Methyl-accepting chemotaxis proteins are receptors that bacteria use to sense chemicals and steer toward or away from them. The target here is one from Bacillus pumilus, possibly a single domain of it. The binder is a small protein of 73 residues, built from three helices, that lies along the target's own helices.

The target sequence: MTSIAKSIEENGTAIQALETRSAEINHIPHVITDIANQTNLLALNAAIEAARAGEHRKRFAVVADEVRKLAEESQSSSNMISHLISEIQKEMTHSTNAIKRVREETSQGTVLISHRRII

The starting binder sequence: SSFEEFANEILDIQDQKKDNFFKNNPLSPKIEKALDDLLDARKKLIRAIADGTATPGQRKEFRKKQQDLKDAI

Backbone model:
Amino acid sequence: MTSIAKSIEENGTAIQALETRSAEINHIPHVITDIANQTNLLALNAAIEAARAGEHRKRFAVVADEVRKLAEESQSSSNMISHLISEIQKEMTHSTNAIKRVREETSQGTVLISHRRII
Amino acid sequence: SSFEEFANEILDIQDQKKDNFFKNNPLSPKIEKALDDLLDARKKLIRAIADGTATPGQRKEFRKKQQDLKDAI
């Protein structure tokens, strides 16, 4: 196995591992957002119920509103993490495409050499 | 109290979604720990808010865990 062919094989394995890891981390913002959305809904419902109960529930309405704001902060944080992952995936795609082009050019060169030996 | 019941409902949903996520989405130990630590800090902060005992330090800890997860990625 040539040094170039071995390097291409090793890079191909590394690319596949990076693609798998990228797909796995892409789900993290979704679970954070899903939890935050459910928290927001529960907090909104609690705030409405507290407002309907009047003055006796004022502190509960404040607590529900604080929890709702935390859920909104969690959503904002999840969006930032999603953007970071998107930027990482774009960099990996660029690297993957460059390596795939090298792999194809090297394979085409190998085939051309083998073909020229065919009588 | 109704505050405690409110917090418990939210945390039960969070625990259910976390457990299902980790079961179905294997992550590196570093990233999994960072996410688990973030959700734990969130749980503690929600309980403190509901009890009326939330401190600036607990909010800082939650934000630190957010940054730790970002850094782990």

The site is a long helical surface, running from Arg21 to Glu49 and again from Phe60 to Ile88 on the target. Greasy residues such as Ile28, Ile35, Leu42, Val67 and Leu70 line it, with acidic ones such as Asp34, Glu66 and Glu73 among them. The starting binder lays Phe3, Phe6, Ile10, Ile13 and Phe21 of helix 1 along the first stretch, while helices 2 and 3 reach the second. Everything here is computed, not measured: the structures are models of binder and target together, and the binding outcomes are predictions drawn from them.

Q: Does combining E9Q, I13E and F21Q, all on helix 1 of the binder, improve predicted binding to the target?

A: No, the prediction is a large regression. In the starting design, Glu9 and Ile13 sit against the target's Leu42, Ile13 also touches Gln38, and Phe21 covers His27, Ile28 and Val31. The new model is too uncertain to show replacement contacts. Swapping two greasy side chains for polar or charged ones probably suits this surface badly, though the three mutations can't be separated. The starting design stays the best so far.

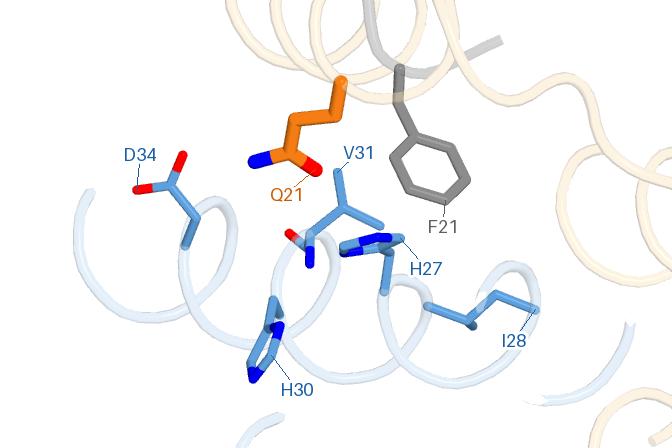
F21Q, with the old side chain in gray, the new one in orange and target residues His27, Ile28 and Val31 in blue, the variant laid onto the earlier design's pose. Throughout, dashed lines are the polar contacts of just the one model drawn; the text follows the consensus of the predictions, so the two can differ.

Q: How does a design with F3Y on helix 1, L27Y in the first loop and R63H on helix 3 bind, compared with the best design so far?

A: Far more weakly, by prediction. Phe3 packs on the target's Arg59, Phe60 and Val63, Leu27 on Glu24 and Ile28, and Arg63 forms a salt bridge with Glu73. No trustworthy arrangement emerges for the variant. Losing the charge pair with Glu73 may hurt, but any of the three could be responsible. None is kept.

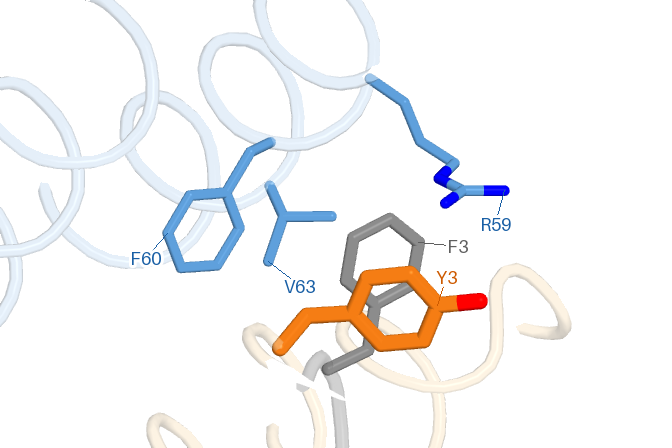
F3Y beside target residues Arg59, Phe60 and Val63.

Q: S28P, in the loop between helices 1 and 2: better binder, worse binder or equivalent?

A: A much worse binder, according to the prediction. Ser28 has no steady contact with the target, so the contacts don't explain the drop, and the variant's own model is unreliable. Proline is a rigid residue, so it may disturb the loop itself. Ser28 stays.

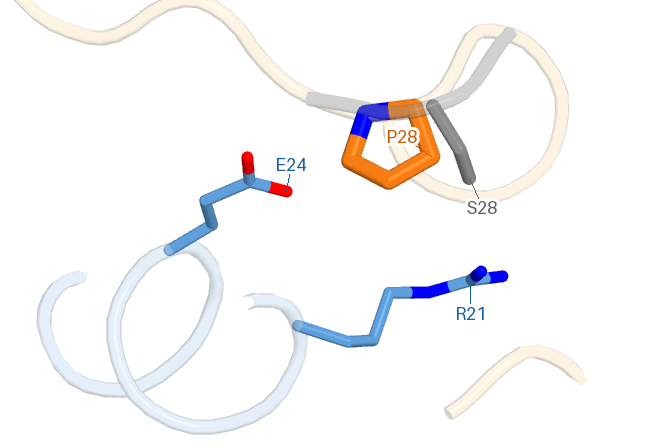
S28P near target residues Arg21 and Glu24.

Q: If F6I on helix 1 were made together with P26N and L27H in the loop, would the design lose grip on the target?

A: Yes, the predicted grip loosens badly. Phe6 fills a pocket formed by the target's Ala43, Ala46, Phe60, Ala64 and Val67. Pro26 only brushes Glu24, while Leu27 packs on Glu24 and Ile28. The model gives no dependable view of the new side chains. Isoleucine is smaller than phenylalanine and may fill the pocket less well, but the loop mutations could matter just as much. All three are dropped.

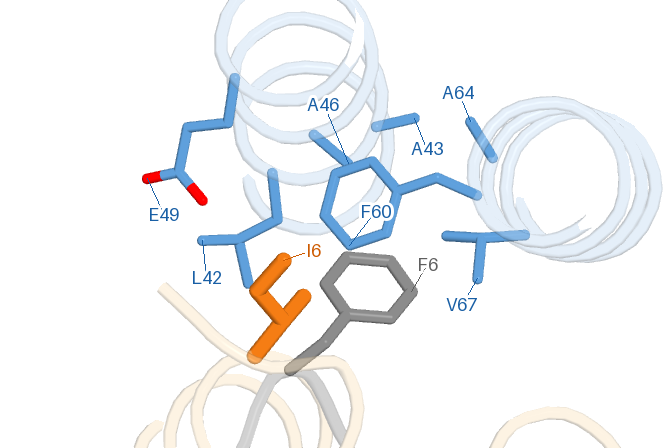
F6I among target residues Ala43, Ala46, Phe60 and Val67.

Q: Does Q14E, midway along helix 1, represent an improvement in predicted binding?

A: No, it is predicted to be a large step back. Gln14 rests on the target's Ile35, and no reliable contact can be read for Glu14. A likely reason is that a negative charge is a poor match for greasy Ile35. Gln14 remains.

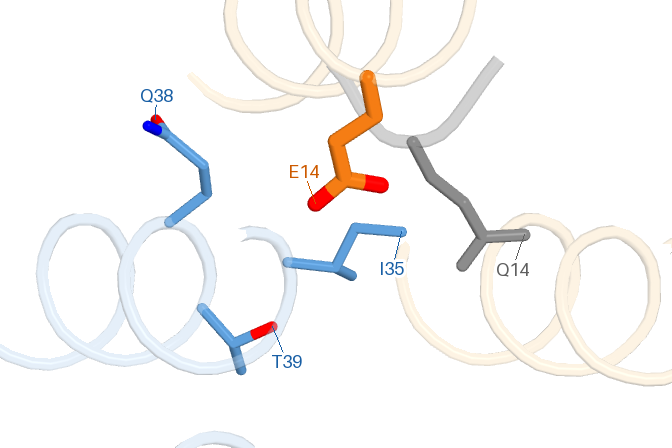
Q14E beside target residues Ile35, Gln38 and Thr39.

Q: How does the F6D design bind the target compared with the best design so far?

A: It is predicted to bind far more weakly. Phe6 still sits among Ala43, Ala46, Phe60, Ala64 and Val67, and the variant's placement there is too uncertain to interpret. Here the mutation stands alone, so the loss belongs to it: a charged side chain is probably a poor fit for such greasy surroundings. Phe6 stays.

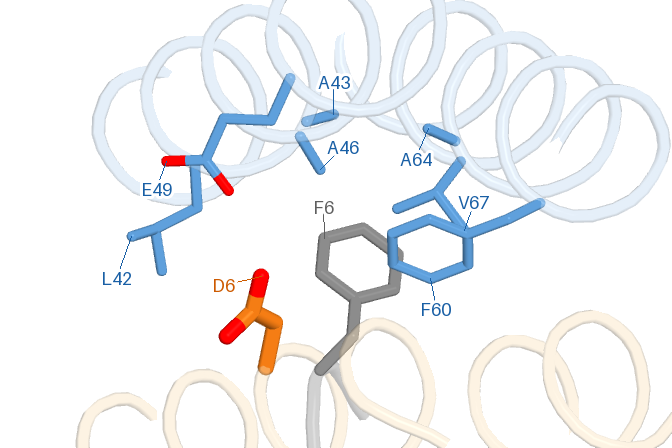
F6D near target residues Ala43, Ala46, Phe60 and Val67, the variant laid onto the earlier design's pose.

Q: K70M, near the end of helix 3: better binder, worse binder or equivalent?

A: A better binder, by prediction. Lys70 packs on the target's Leu84, whereas Met70 packs on Met80. An uncharged, greasy side chain probably suits these greasy neighbors better than a lysine does. The best design so far now carries K70M.

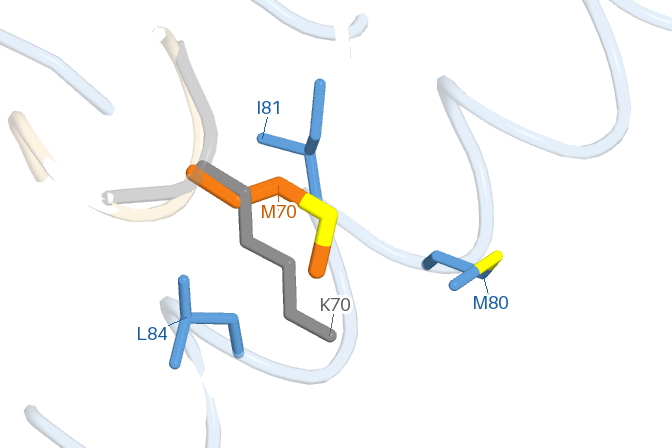
K70M with target residues Met80, Ile81 and Leu84.

Q: If F3Y on helix 1 were combined with I46L and I49M on helix 2, would the design lose grip?

A: Yes, and the predicted loss is large. Phe3 packs on the target's Arg59 and Phe60, Ile46 packs on Leu70, and Ile49 lightly touches Val63, Glu66, Val67 and Leu70. The variant yields no dependable contacts. Tyrosine adds a polar group where phenylalanine is purely greasy, which may count against it, but the trio can't be untangled. All three positions revert.

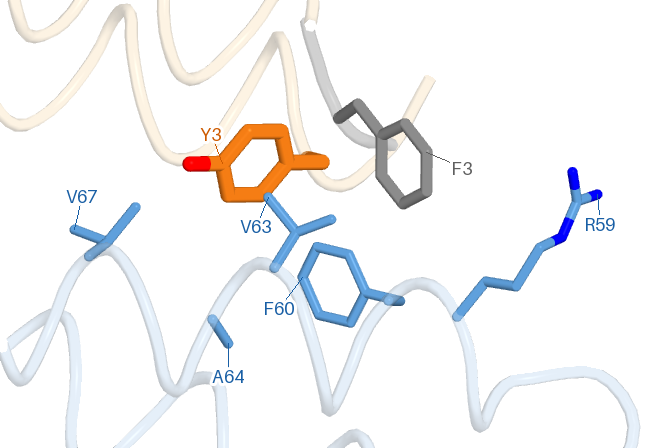
F3Y beside target residues Arg59, Phe60 and Val63.

Q: Does I49V, alone on helix 2, improve predicted binding?

A: No, the prediction is a large regression. Val49 itself packs on the target's Glu66, Val67 and Leu70, firmer contact than Ile49 makes. Elsewhere, though, Phe6 loses Leu42, and both Ile46 and Phe62 lose Leu70, while Phe3 gains Val63 and Met70 gains Leu84. The smaller valine may let neighboring side chains shift off the target. Ile49 is retained.

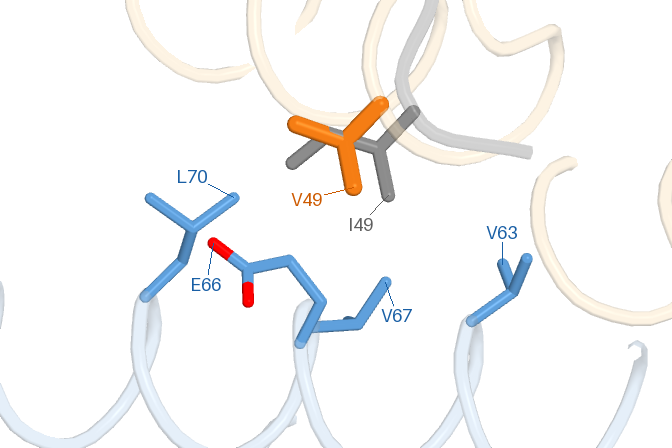
I49V among target residues Val63, Glu66, Val67 and Leu70.

Q: How does a design with N25Y in the loop and L39M and D51E on helix 2 bind, compared with the best design so far?

A: More weakly, the prediction says. Tyr25 keeps Asn25's contact with the target's His27, and Glu51 touches Arg59 as lightly as Asp51 does. The visible change is at position 39, where Leu39 packs on Ile35 but Met39 only grazes Ile32 and Ile35. That looser fit may contribute, though the trio is judged as one. None is adopted.

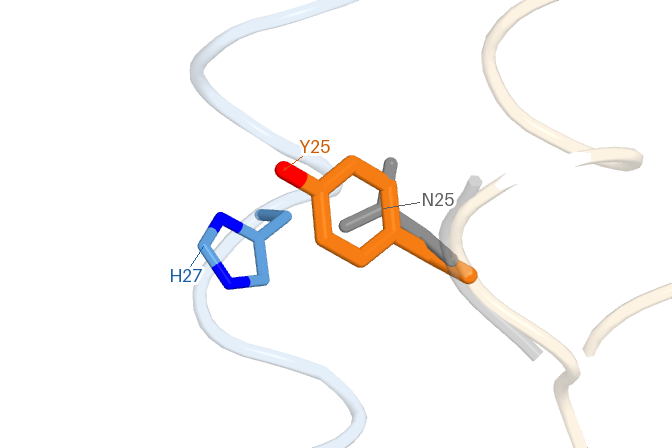
N25Y beside target residue His27.

Q: R42Q and A50V on helix 2, with R63H on helix 3: better binder, worse binder or equivalent?

A: A better binder, as predicted. Arg42 packs on the target's Thr39 and hydrogen-bonds to Thr39 and Ser74; Gln42 keeps only the bond to Ser74. Val50 packs on Val63, which Ala50 barely reaches. His63 gives up Arg63's salt bridge with Glu73 for a light touch. Gln14 gains a hydrogen bond to Thr39, and Ile46 gains Val67. The extra greasy contact from Val50 may help offset the lost bonds, but the gain belongs to the set. The best design so far now carries all three, plus K70M.

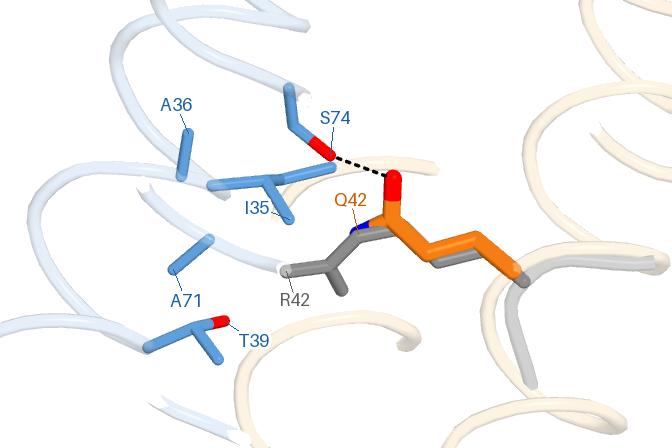
R42Q near target residues Thr39 and Ser74.

Q: If F3L and F21T on helix 1 were made with F62E on helix 3, would the design lose grip on the target?

A: Yes, with a large predicted loss. Leu3 still packs on the target's Phe60 and gains Val63, but gives up Arg59. Thr21 keeps only Val31 of Phe21's three partners, His27, Ile28 and Val31. Glu62 has no steady contact, where Phe62 packs on Leu70. Less greasy surface is a plausible cause, with no single mutation to blame. The three phenylalanines stay.

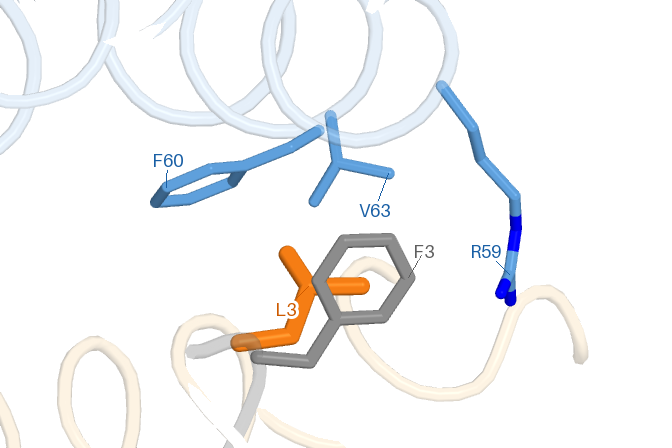
F3L beside target residues Arg59, Phe60 and Val63.

Q: Does combining F6M and F21Q on helix 1 with F62L on helix 3 improve predicted binding?

A: No, it is predicted to be a large regression. Phe6 fills the Ala43, Ala46, Phe60, Ala64 and Val67 pocket, Phe21 covers His27, Ile28 and Val31, and Phe62 meets Leu70. The variant's model is too unsure to show what replaces them. Removing three aromatic rings at once probably costs contact, but the shares are unknown. All three rings are kept.

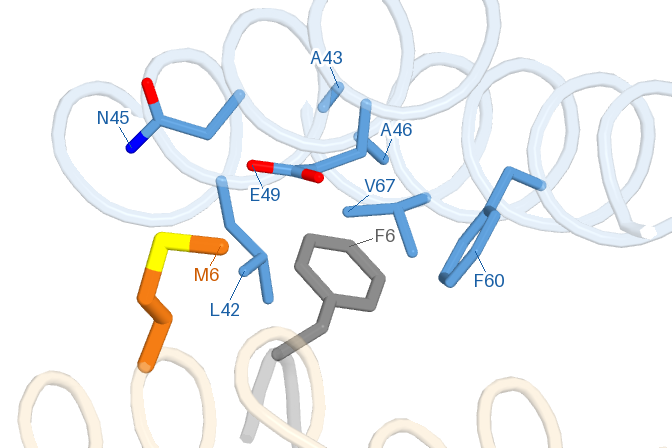
F6M among target residues Ala43, Ala46, Phe60 and Val67.

Q: How does a design with F6Q on helix 1, S28P in the loop and Q66I on helix 3 bind, compared with the best design so far?

A: More tightly, by prediction. Gln6 trades Phe6's greasy contacts for a hydrogen bond to the target's Asn45, while Phe3 gains Leu42, Asn45 and Ala46. Pro28 packs on Arg21, replacing a hydrogen bond from Ser28's backbone to Glu24. Ile66 packs on Ser77, to which Gln66 hydrogen-bonds. Ser2 loses Arg57 and Phe60, and Glu9 loses Leu42. Unlike aspartate, glutamine is polar without a charge, which may make it easier to accept at position 6. Credit stays shared, and all three mutations join the best design so far.

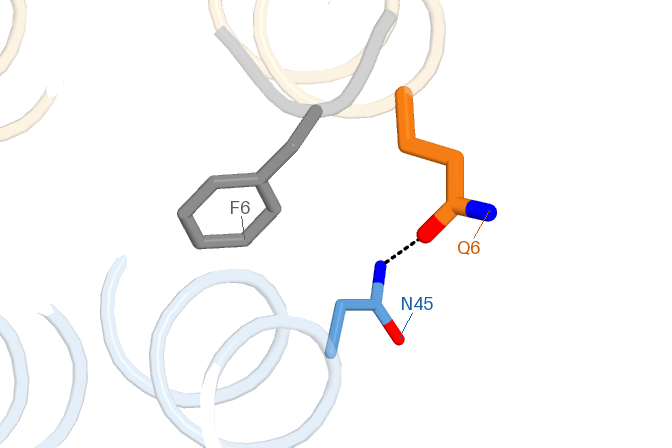
F6Q and target residue Asn45, with the old binder laid onto the new pose.

Q: E4Q on helix 1 with I31T and I46L on helix 2: better binder, worse binder or equivalent?

A: About equivalent, the prediction suggests. Position 4 has no steady contact either way. Thr31 only brushes the target's Ile25 and Ile28, where Ile31 packs on Ile25. Leu46 keeps Thr39 and Leu70 and adds Leu42 and Val67. Ile49 gains Leu70 but loses Val63 and Val67; Gln42 loses its bond to Ser74, and His63 packs on Glu73. Gains and losses may roughly cancel. The best design so far is unchanged.

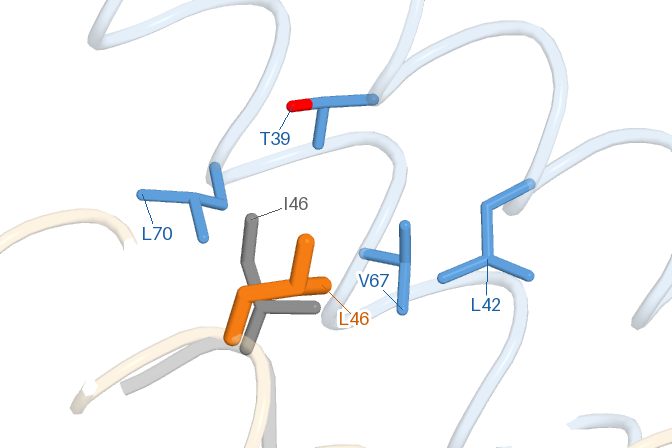
I46L with target residues Thr39, Leu42, Val67 and Leu70.

Q: If Q14I and K17L on helix 1 were made with R59Y on helix 3, would the design lose grip?

A: Yes, the predicted grip loosens greatly. Gln14 packs on the target's Ile35 and Gln38, and its side chain hydrogen-bonds to Thr39 and to the backbone of Ile35. Lys17 packs on Gln38, and Arg59 forms salt bridges with Glu66 and Glu73. The variant's contacts can't be read with confidence. Tyrosine lacks arginine's positive charge, a likely cost beside two glutamates, though the other two mutations may share it. All three residues revert.

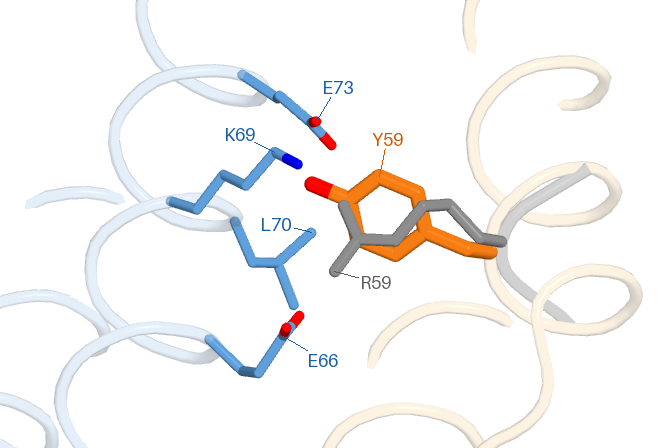
R59Y near target residues Glu66, Leu70 and Glu73, the variant laid onto the earlier design's pose.

Q: Does H63K, on helix 3, improve predicted binding?

A: No; predicted binding is about the same. His63 hydrogen-bonds to the target's Glu73, while Lys63 barely reaches it. Lysine's positive charge might be expected to suit glutamate, but the model shows no firm pairing, which may be why nothing is gained. His63 stays.

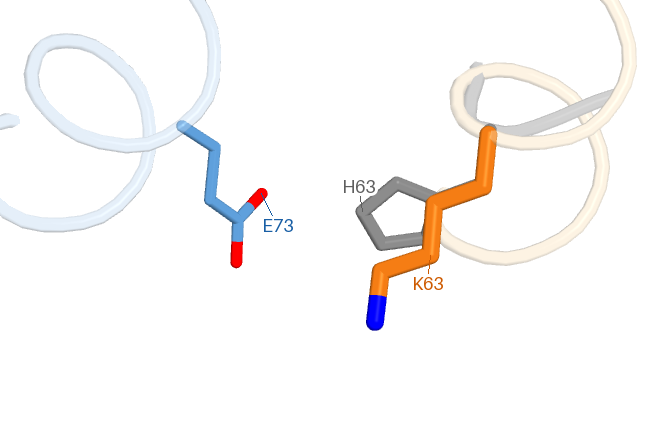
H63K beside target residue Glu73.

Q: How does a design with Q6I on helix 1 and Q42Y and V50A on helix 2 bind, compared with the best design so far?

A: Far more weakly, by prediction. Ile6 packs on the target's Asn45 but loses Gln6's hydrogen bond to it. Tyr42 keeps the bond to Thr39 and packs on Ile35, Thr39 and Leu70, yet loses Ser74. Ala50 swaps light touches on Leu42 and Val63 for one on Arg59. Nearby, Ile13 loses Gln38, Leu27 loses Ile25 and Ile46 loses Thr39. The bulkier Tyr42 may push neighbors out of place, but the mutations aren't separated. None is kept.

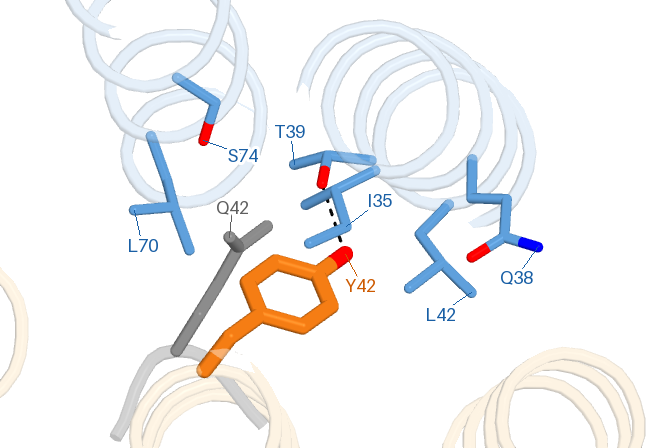
Q42Y among target residues Ile35, Thr39, Leu70 and Ser74.

Q: I10M on helix 1, I49V on helix 2 and R59M on helix 3: better binder, worse binder or equivalent?

A: A much worse binder, as predicted. Ile10 packs on the target's Gln38, Leu41 and Leu42, Ile49 on Val63, Glu66 and Val67, and Arg59 pairs with Glu66 and Glu73. No reliable contacts replace them. Methionine can't form Arg59's salt bridges, a probable part of the loss, though not provably the whole. The best design so far stands.

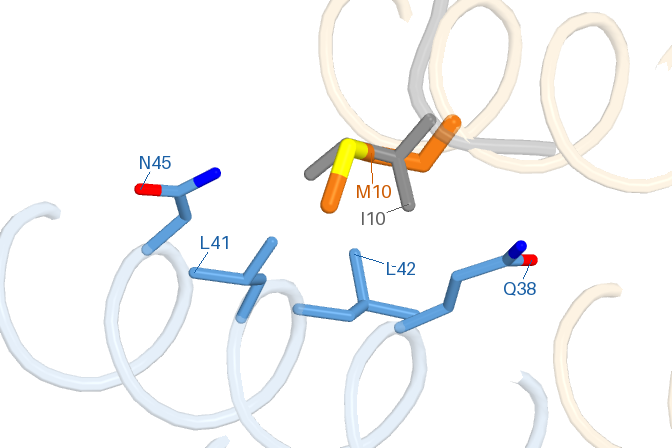
I10M with target residues Gln38, Leu41 and Leu42.

The best design overall is therefore the one that adds F6Q, S28P and Q66I to K70M, R42Q, A50V and R63H. It is predicted to bind far better than the starting design.

The final binder sequence: SSFEEQANEILDIQDQKKDNFFKNNPLPPKIEKALDDLLDAQKKLIRAIVDGTATPGQRKEFHKKIQDLMDAI

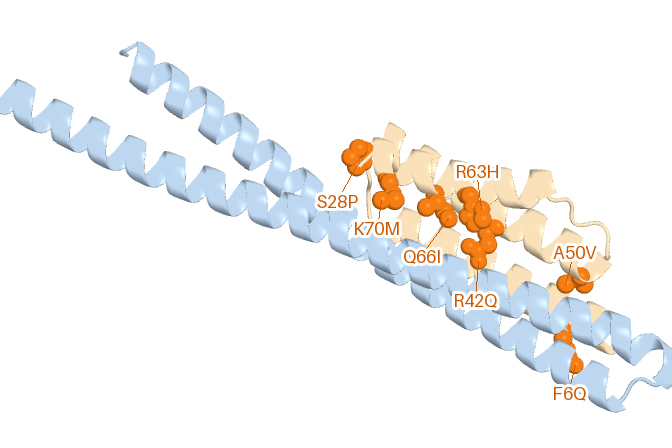
The whole final complex, with the target in pale blue, the binder in pale orange and the side chains that differ from the start as orange spheres.

What does this target want from a binder? The predictions favor a greasy spine: Phe3 against Phe60 and Val63, Ile10 against Leu41 and Leu42, Phe21 against Ile28 and Val31, Ile49 against Val63 and Val67, and Phe62 against Leu70. Of these, only Ile49 is tested alone, where even valine is predicted to be much worse; the others rest on mixed sets. Near the end of helix 3, methionine at 70 is favored over lysine on its own evidence.

Polar side chains have their places too. Gln14 is favored over glutamate, and Arg59 facing Glu66 and Glu73 looks worth keeping, though its replacements are never tried alone. Position 6 does poorly with aspartate, while glutamine does well alongside S28P and Q66I. Position 63 appears forgiving, since histidine and lysine score alike. Proline at 28 depends on its setting: harmful alone in the starting design, acceptable within the later set. The predictions advise against putting charge into the greasy stretches, trimming Ile49, or giving up Arg59's positive charge without good reason.